# Refining a minibinder against an Oceanospirillales dehydrogenase

The surface this binder covers on its target, a dehydrogenase from Oceanospirillales, is mostly helical, with acidic side chains set among aromatic and aliphatic ones. The 77-residue minibinder meets it with helices 2, 3 and 4 and a connecting loop. All structures and binding effects here are model predictions, not experimental findings.

Target sequence: MNQRLAYHVELLNQLALQLAKLENADQEYNQENTILQQLGQLIESLKDSSAQQYDSAVFEGQQWFYRFLTHNPELAPAIHRDLLWFFGGECLHFMPDEEIEKYQMLDDAMAEAMLRNVPFNYTLSREQIFK

Starting binder: MEIFEFESGTKITEEELEEILDELGFSDRQKKRLRKLVEHLEEAGPGSEQYKQLKENLLASDYRQFKKIEKAARKRR

Predicted complex (target, then binder):
């Protein structure tokens, strides 16, 4: 699994842990296709992806985030913003234009560093661009 | 005229890329991003380590969009 995908799978794992804590506190579970179970299935699909499976998993991820934020807007702070940018599609609907521009700057800097074979510090660069 | 080559061997020109982006209905922001990604991949060249790193660093959404572009390019042959 490549480094960028691994980073975002870890963000998804952390989200799943946060949601599990909230579900245990407030909700009863009795169905296989809850929002939390769907997230777990997405994570496994991304980890096991052939090219064909990866494309389908990305679409499912876009749909999962759209449904999650539409139905649970109060839980938006649990979502790391990098995830919305990574999946894109309808997820960008939940991002103001200024945030999208900053992510575009961050990605451009990362791509230029790769092209020039120069090390790139993602954490520092993200902090600097977002303040 | 610039030529971009997908790993599948499918090739497109810059003019063909613009026609495909219009055909698929991409917004101006999406077109700008995709043009820049194509420029970086073309500069790196297929088979280079930089090309591999750029491909591995694609957003999930970029991967999906490139698949659509490649499919449309194959239909034009």
């Amino acid at each position: 699994m490549n480094q960028r995908l691994a980073y975002h799978v870890e963000l998804l794992n952390q989200l799943a842990l946060q949601l599990a804590k909230l579900e245990n506190a407030d909700q009863e579970y009795n169905q296989e296709n809850t929002i939390l179970q769907q997230l777990g299935q997405l994570i496994e699909s991304l980890k096991d992806s052939s090219a064909q499976q990866y494309d389908s998993a990305v679409f499912e991820g876009q749909q999962w985030f759209y449904r999650f934020l539409t139905h649970n807007p109060e839980l938006a702070p649990a979502i790391h913003r990098d995830l919305l940018w990574f999946f894109g599609g309808e997820c960008l609907h939940f991002m103001p234009d200024e945030e999208i521009e900053k992510y575009q700057m961050l990605d451009d800097a990362m791509a230029e560093a790769m092209l020039r074979n120069v090390p790139f510090n993602y954490t520092l660069s993200r902090e600097q661009i977002f303040k | 005229m610039e030529i971009f080559e997908f790993e599948s061997g499918t090739k497109i020109t810059e003019e063909e890329l613009e026609e495909i982006l219009d055909e698929l209905g991409f917004s101006d922001r999406q077109k700008k991003r995709l043009r820049k990604l194509v420029e970086h991949l073309e500069e790196a060249g297929p088979g280079s380590e930089q090309y591999k790193q750029l491909k591995e660093n694609l957003l999930a959404s970029d991967y999906r969009q490139f698949k659509k572009i490649e499919k449309a390019a194959r239909k034009r042959r």

Each step makes substitutions in the running best, which is initially the starting binder.

## Helices 2 to 4

Step 1 combines R29L, L58F and Y63F, and computes as negative for binding against the running best. On helix 2, Leu29 touches target Leu92 and Ile100 but cannot keep arginine's salt bridge to Asp97. On helix 3, Phe58 gains contact with target Met110 and Met114, while on helix 4, Phe63 loses target Tyr54. The added nonpolar contact apparently fails to cover the losses.

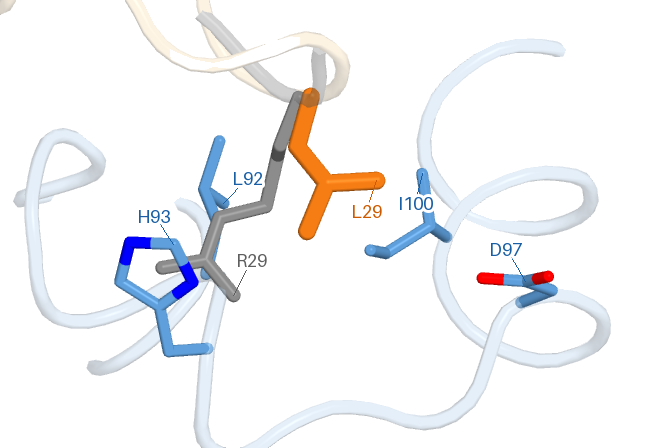
R29L near target Leu92, Asp97 and Ile100, with the old binder overlaid on the new pose: old side chain gray, new orange, target residues blue. In every panel, a dashed line is a polar contact in that particular model; a bond that most other predictions lack is treated as absent in the text.

Step 2 tries Y63L, and there is reason to expect much weaker binding. Tyr63 rests against target Tyr54 and Asp55, whereas leucine only grazes Tyr54. Binder Ser61 also loses its backbone hydrogen bond to target Phe86, so the ring may help seat the neighboring loop.

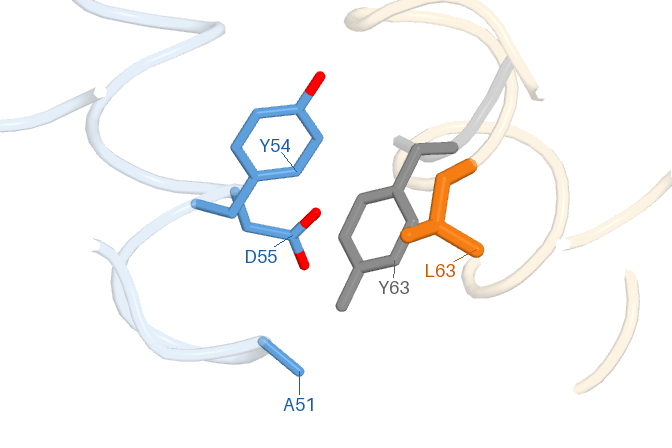
Y63L beside target Tyr54 and Asp55.

With R64P in step 3, the modelled binder plausibly binds far worse. Arg64 lies along target Val58 and Phe59 and pairs with Asp55. Proline keeps none of this, may distort helix 4, and leaves the binder docked differently.

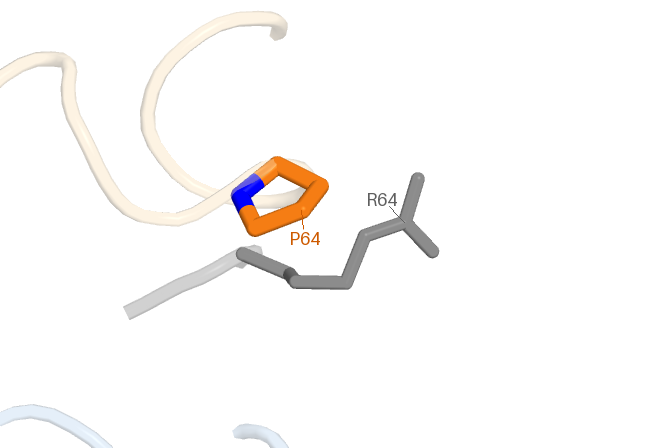
R64P, with the old binder overlaid on the new pose.

## The faces of helices 2 and 3

After K36L, E56Q and L59K in step 4, the predicted interface is much less stable. The binder relocates, losing the salt bridge from Lys36 to target Asp108 and the contacts of Glu56 with target Asn2 and Leu59 with target Arg4, Trp85 and Phe86. Lysine probably suits that aromatic, arginine-flanked site poorly, though blame cannot be divided.

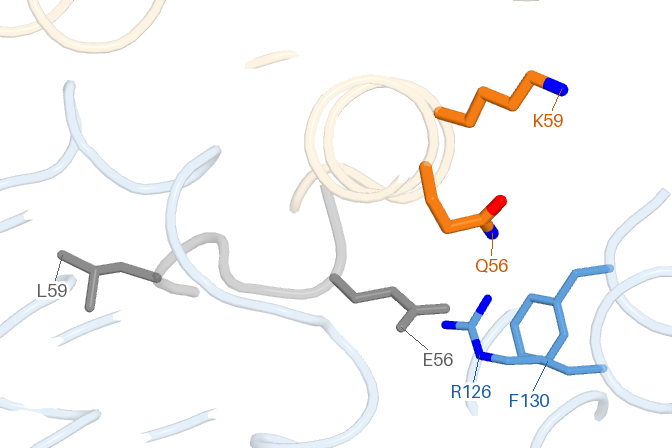
E56Q and L59K near target Arg126 and Phe130, with the old binder overlaid on the new pose.

For R33A, H40K and E43V in step 5, the prediction is sharply reduced binding. Beforehand, Arg33 touches target Trp85, Gln104 and Asp107, while His40 and Glu43 cover target Leu115. The variant cannot be placed reliably, so its contacts are unknown.

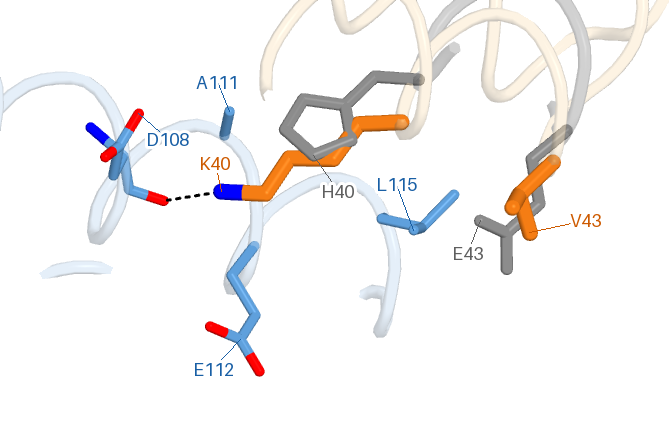
H40K and E43V near target Asp108, Ala111, Glu112 and Leu115.

With K36I in step 6, the binder's predicted hold loosens greatly, and again no dependable pose emerges. Isoleucine cannot replace lysine's salt bridge to target Asp108, which suggests this acidic spot favors a long, positive partner.

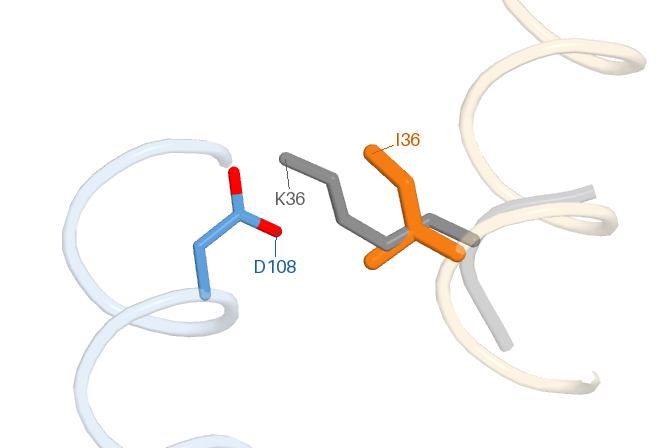
K36I overlaid on the earlier pose, beside target Asp108.

## Helix 3 and its surroundings

Step 7 brings Q53E, L54I and A60P, which together compute as positive for binding. Glu53 settles against target Met114, and Ile54 trades target Ala111 for Leu115 while keeping Met114. In the loop, Pro60 adds target Tyr54 to its contacts with Val58 and Phe86. Better nonpolar fit may outweigh the loss of the loop's backbone hydrogen bonds and of binder Arg64's salt bridge. No substitution earns the credit alone, and all three enter the running best.

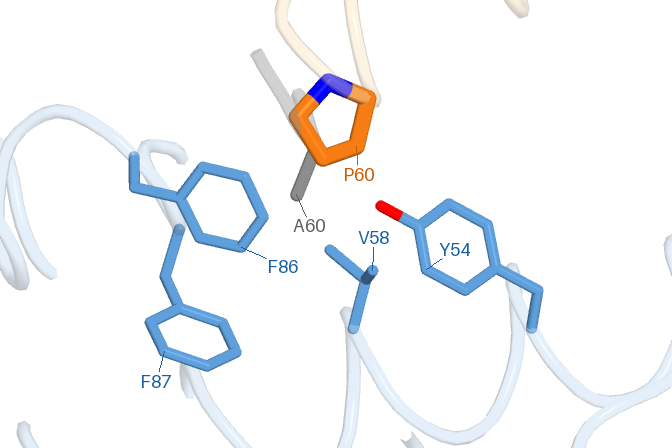
A60P among target Tyr54, Val58, Phe86 and Phe87.

E43R, A44H and E53R, in step 8, are expected to make binding much weaker. They put large side chains where the binder borders target Met114 and Leu115. Crowding is possible, but without a trustworthy pose the cause stays open.

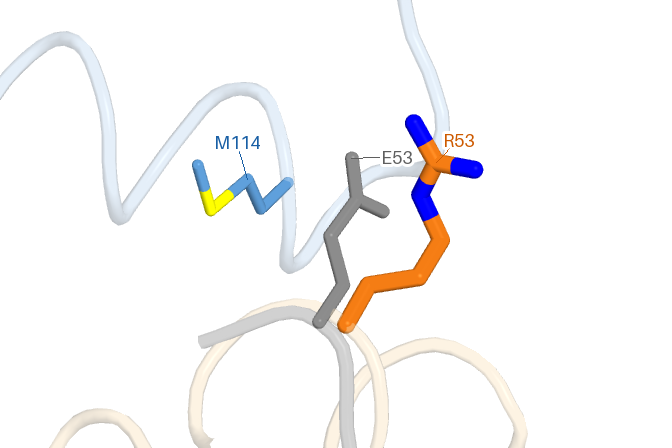
E53R overlaid on the earlier pose, beside target Met114.

Carrying T10V, H40I and L59A in step 9, the modelled binder plausibly binds worse. Binder position 10 stays off the interface, and Ile40 adds target Leu115 to its contact with Ala111. Ala59, however, is too short to reach target Trp85 and Phe86, the likeliest cost.

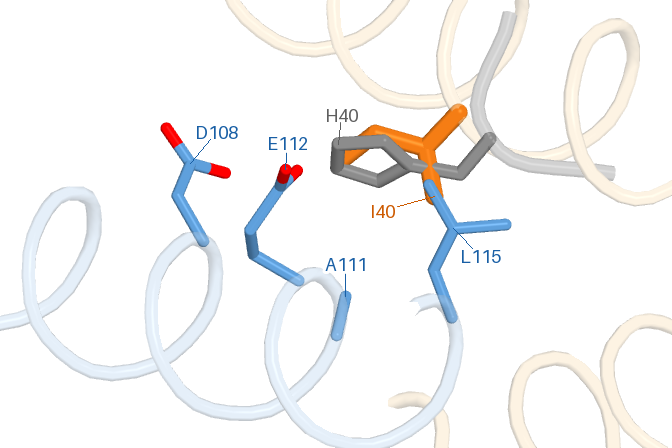
H40I near target Asp108, Ala111, Glu112 and Leu115.

Step 10, with E53K, L58Q and L59A, leaves the predicted interface less stable. Lys53 gains a hydrogen bond to target Asn117, and Gln58, like the leucine before it, only brushes target Arg4. Ala59 retains target Phe86 but loses Arg4 and Trp85, and binder Arg33 loses its salt bridge to target Asp107.

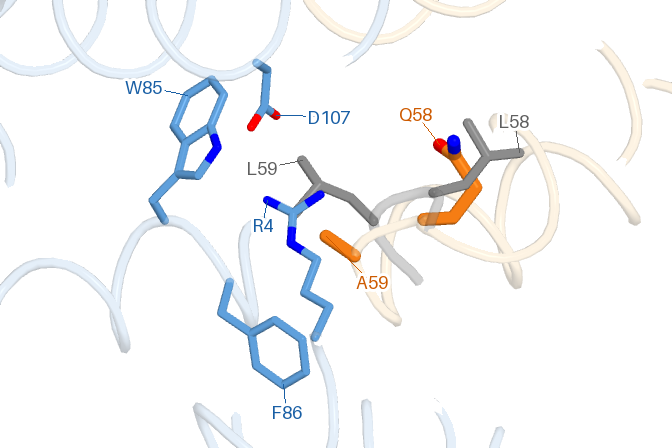
L59A and L58Q near target Arg4, Trp85, Phe86 and Asp107.

Step 11 isolates L59A, and the prediction is a large drop in binding. Alanine gives up target Trp85 and Phe86, suggesting that leucine's bulk matters against these rings. The contacts do not settle why the two combinations containing L59A suffer less.

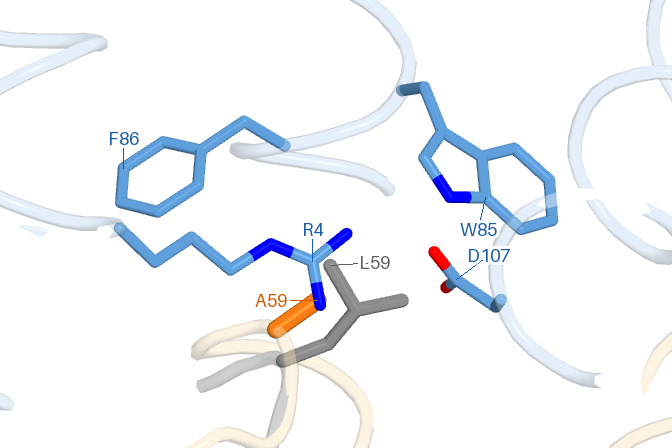
L59A near target Arg4, Trp85, Phe86 and Asp107.

With R33I, E56D and L59I in step 12, the modelled hold loosens greatly. Ile33 still touches target Trp85 but cannot pair with Asp107. Ile59 keeps the target's aromatic rings and loses Arg4, while Asp56 remains peripheral. Binder Glu43 also approaches target Glu112, a likely repulsion.

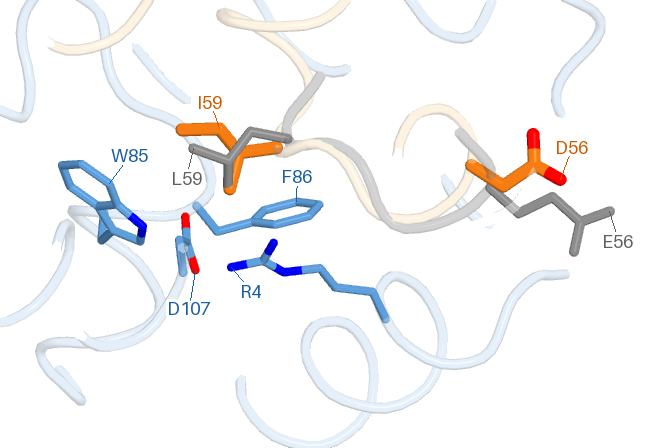
L59I and E56D near target Arg4, Trp85, Phe86 and Asp107.

## Helix 2 and the acidic patch

Step 13, comprising R29E, K36Y and Q50K, computes as strongly negative for binding. The binder docks differently: Glu29 leaves target Ile100 for the like-charged Glu112, Tyr36 leaves target Asp108 for Leu115, and Lys50 loses target Met114 and Leu115. Stripping positive charge from helix 2 probably mismatches this acidic surface.

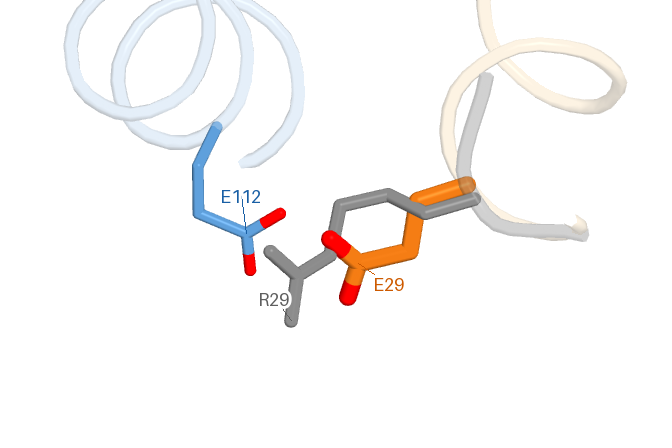
R29E near target Glu112, with the old binder overlaid on the new pose.

There is reason to expect that R33F, in step 14, makes binding far weaker. Arginine can both lie against target Trp85 and make polar bonds, here with Asp107. Phenylalanine could offer only the former, and the variant finds no reliable placement.

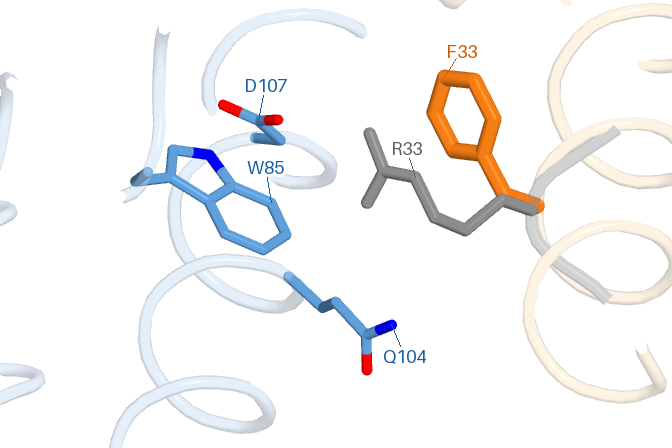
R33F overlaid on the earlier pose, near target Trp85, Gln104 and Asp107.

## The loop and the helices leading to it

Given K36H, E53F and P60W in step 15, the modelled binder plausibly binds much worse. His36 hydrogen-bonds to target Asp108, and Phe53 adds target Met110. Trp60, though, abandons target Val58 and Phe86 for Leu5, keeping Tyr54, as the pose shifts. It may be too large for proline's niche.

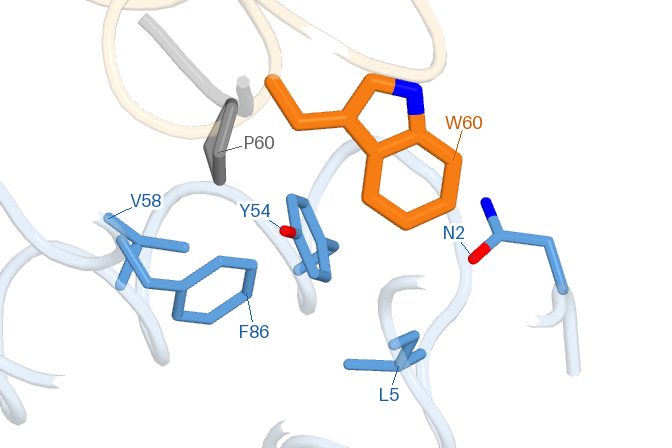
P60W near target Leu5, Tyr54, Val58 and Phe86.

After R29A, Q50I and L59M in step 16, the predicted interface is far less stable. The original residues touch target Ile100, Leu115 and Trp85, respectively, so separate parts of the interface change at once. The pose is too uncertain to show which matters.

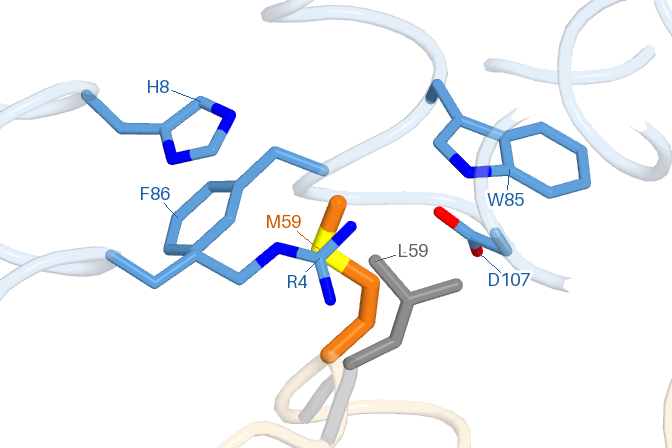
L59M near target Arg4, Trp85 and Phe86.

For R29L, R33T and E56T in step 17, the prediction is greatly reduced binding. Leu29 keeps target Ile100, and Thr56 stays marginal. Thr33 hydrogen-bonds to target Gln104 but loses Trp85 and Asp107, suggesting that a short polar group cannot match arginine's reach.

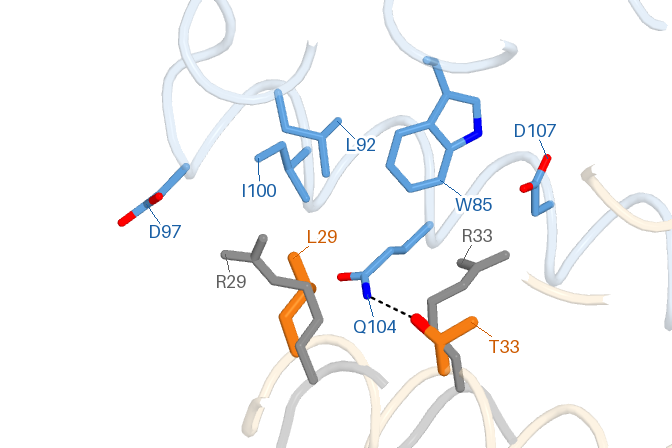
R29L and R33T near target Trp85, Asp97, Ile100, Gln104 and Asp107.

With A44M in step 18, the computed hold loosens markedly. Alanine only skims target Leu115, whereas methionine presses against it and Ala111. The pose shifts, separating binder Arg33, Lys36 and Ile54 from target Asp107, Asp108 and Leu115, respectively. The extra bulk seems to act as a wedge.

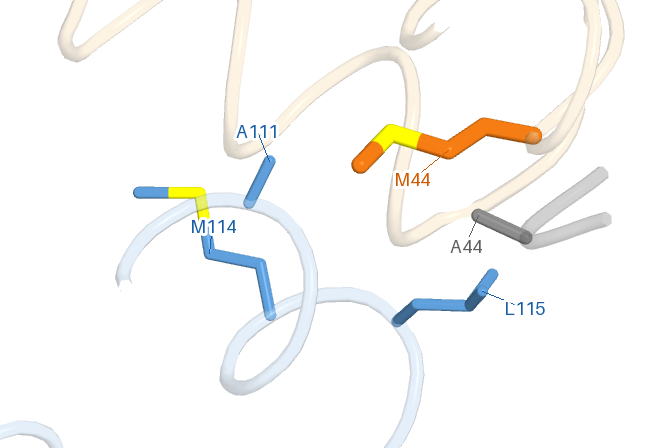
A44M beside target Ala111, Met114 and Leu115.

Step 19 makes S61P, which computes as positive for binding and joins the running best. Ser61 has no lasting target contact, whereas proline nestles against target Val58 and Phe86 and makes a backbone hydrogen bond to Gln62. Its ring may also stiffen the loop. As the pose shifts, binder Arg29 and Arg33 gain hydrogen bonds to the target backbone, while binder Leu59 loses target Arg4 and Trp85.

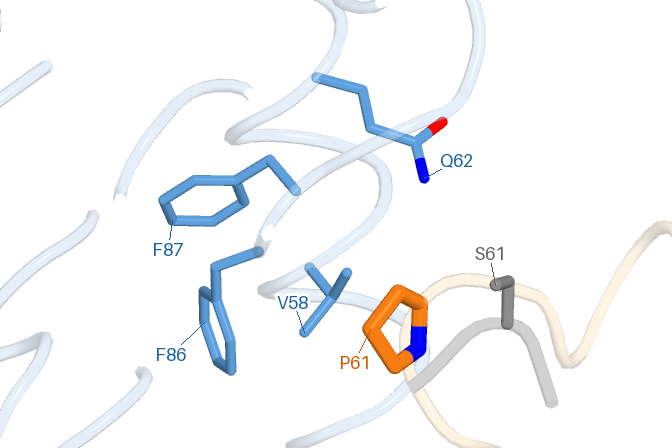
S61P among target Val58, Gln62, Phe86 and Phe87.

## The whole interface

The overall best carries Q53E, L54I, A60P and S61P. It is predicted to bind far better than the starting binder, with a confidently modelled interface.

Final binder: MEIFEFESGTKITEEELEEILDELGFSDRQKKRLRKLVEHLEEAGPGSEQYKEIKENLLPPDYRQFKKIEKAARKRR

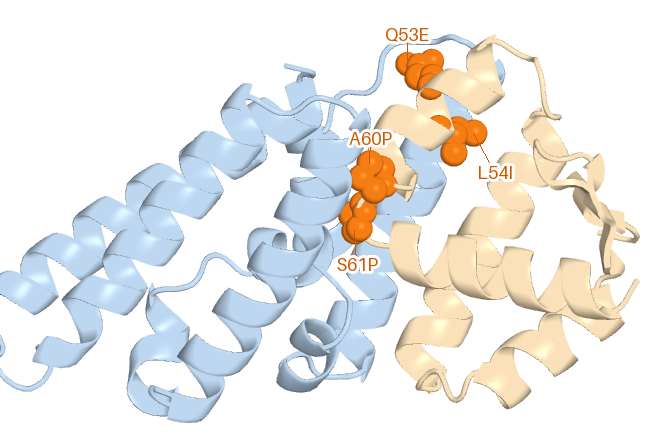
The final complex, with the target pale blue, the binder pale orange and side chains that differ from the start as orange spheres.

## What this target wants

Along helix 2, the predictions favor long, positive side chains. In the best design, binder Arg29, Lys32 and Lys36 pair with target Asp97, Glu101 and Asp108, and Arg33 lies against target Trp85 and bonds to its backbone. Evidence from single substitutions supports Arg33 and Lys36.

Against the target's nonpolar patches, they favor compact hydrophobic residues: Pro61 at Val58 and Phe86 and, though tested only in combination, Pro60 at Tyr54 and Ile54 at Met114 and Leu115. They also favor keeping binder Tyr63 by target Asp55, Arg64 by target Phe59, and Leu59, although its importance was tested before the loop's last change.

The models disfavor removing positive charge from helix 2, shrinking binder position 59, putting proline at 64, and adding bulk at 44 or, less certainly, at 60. An extra local contact tends not to pay when it unseats the rest of the interface.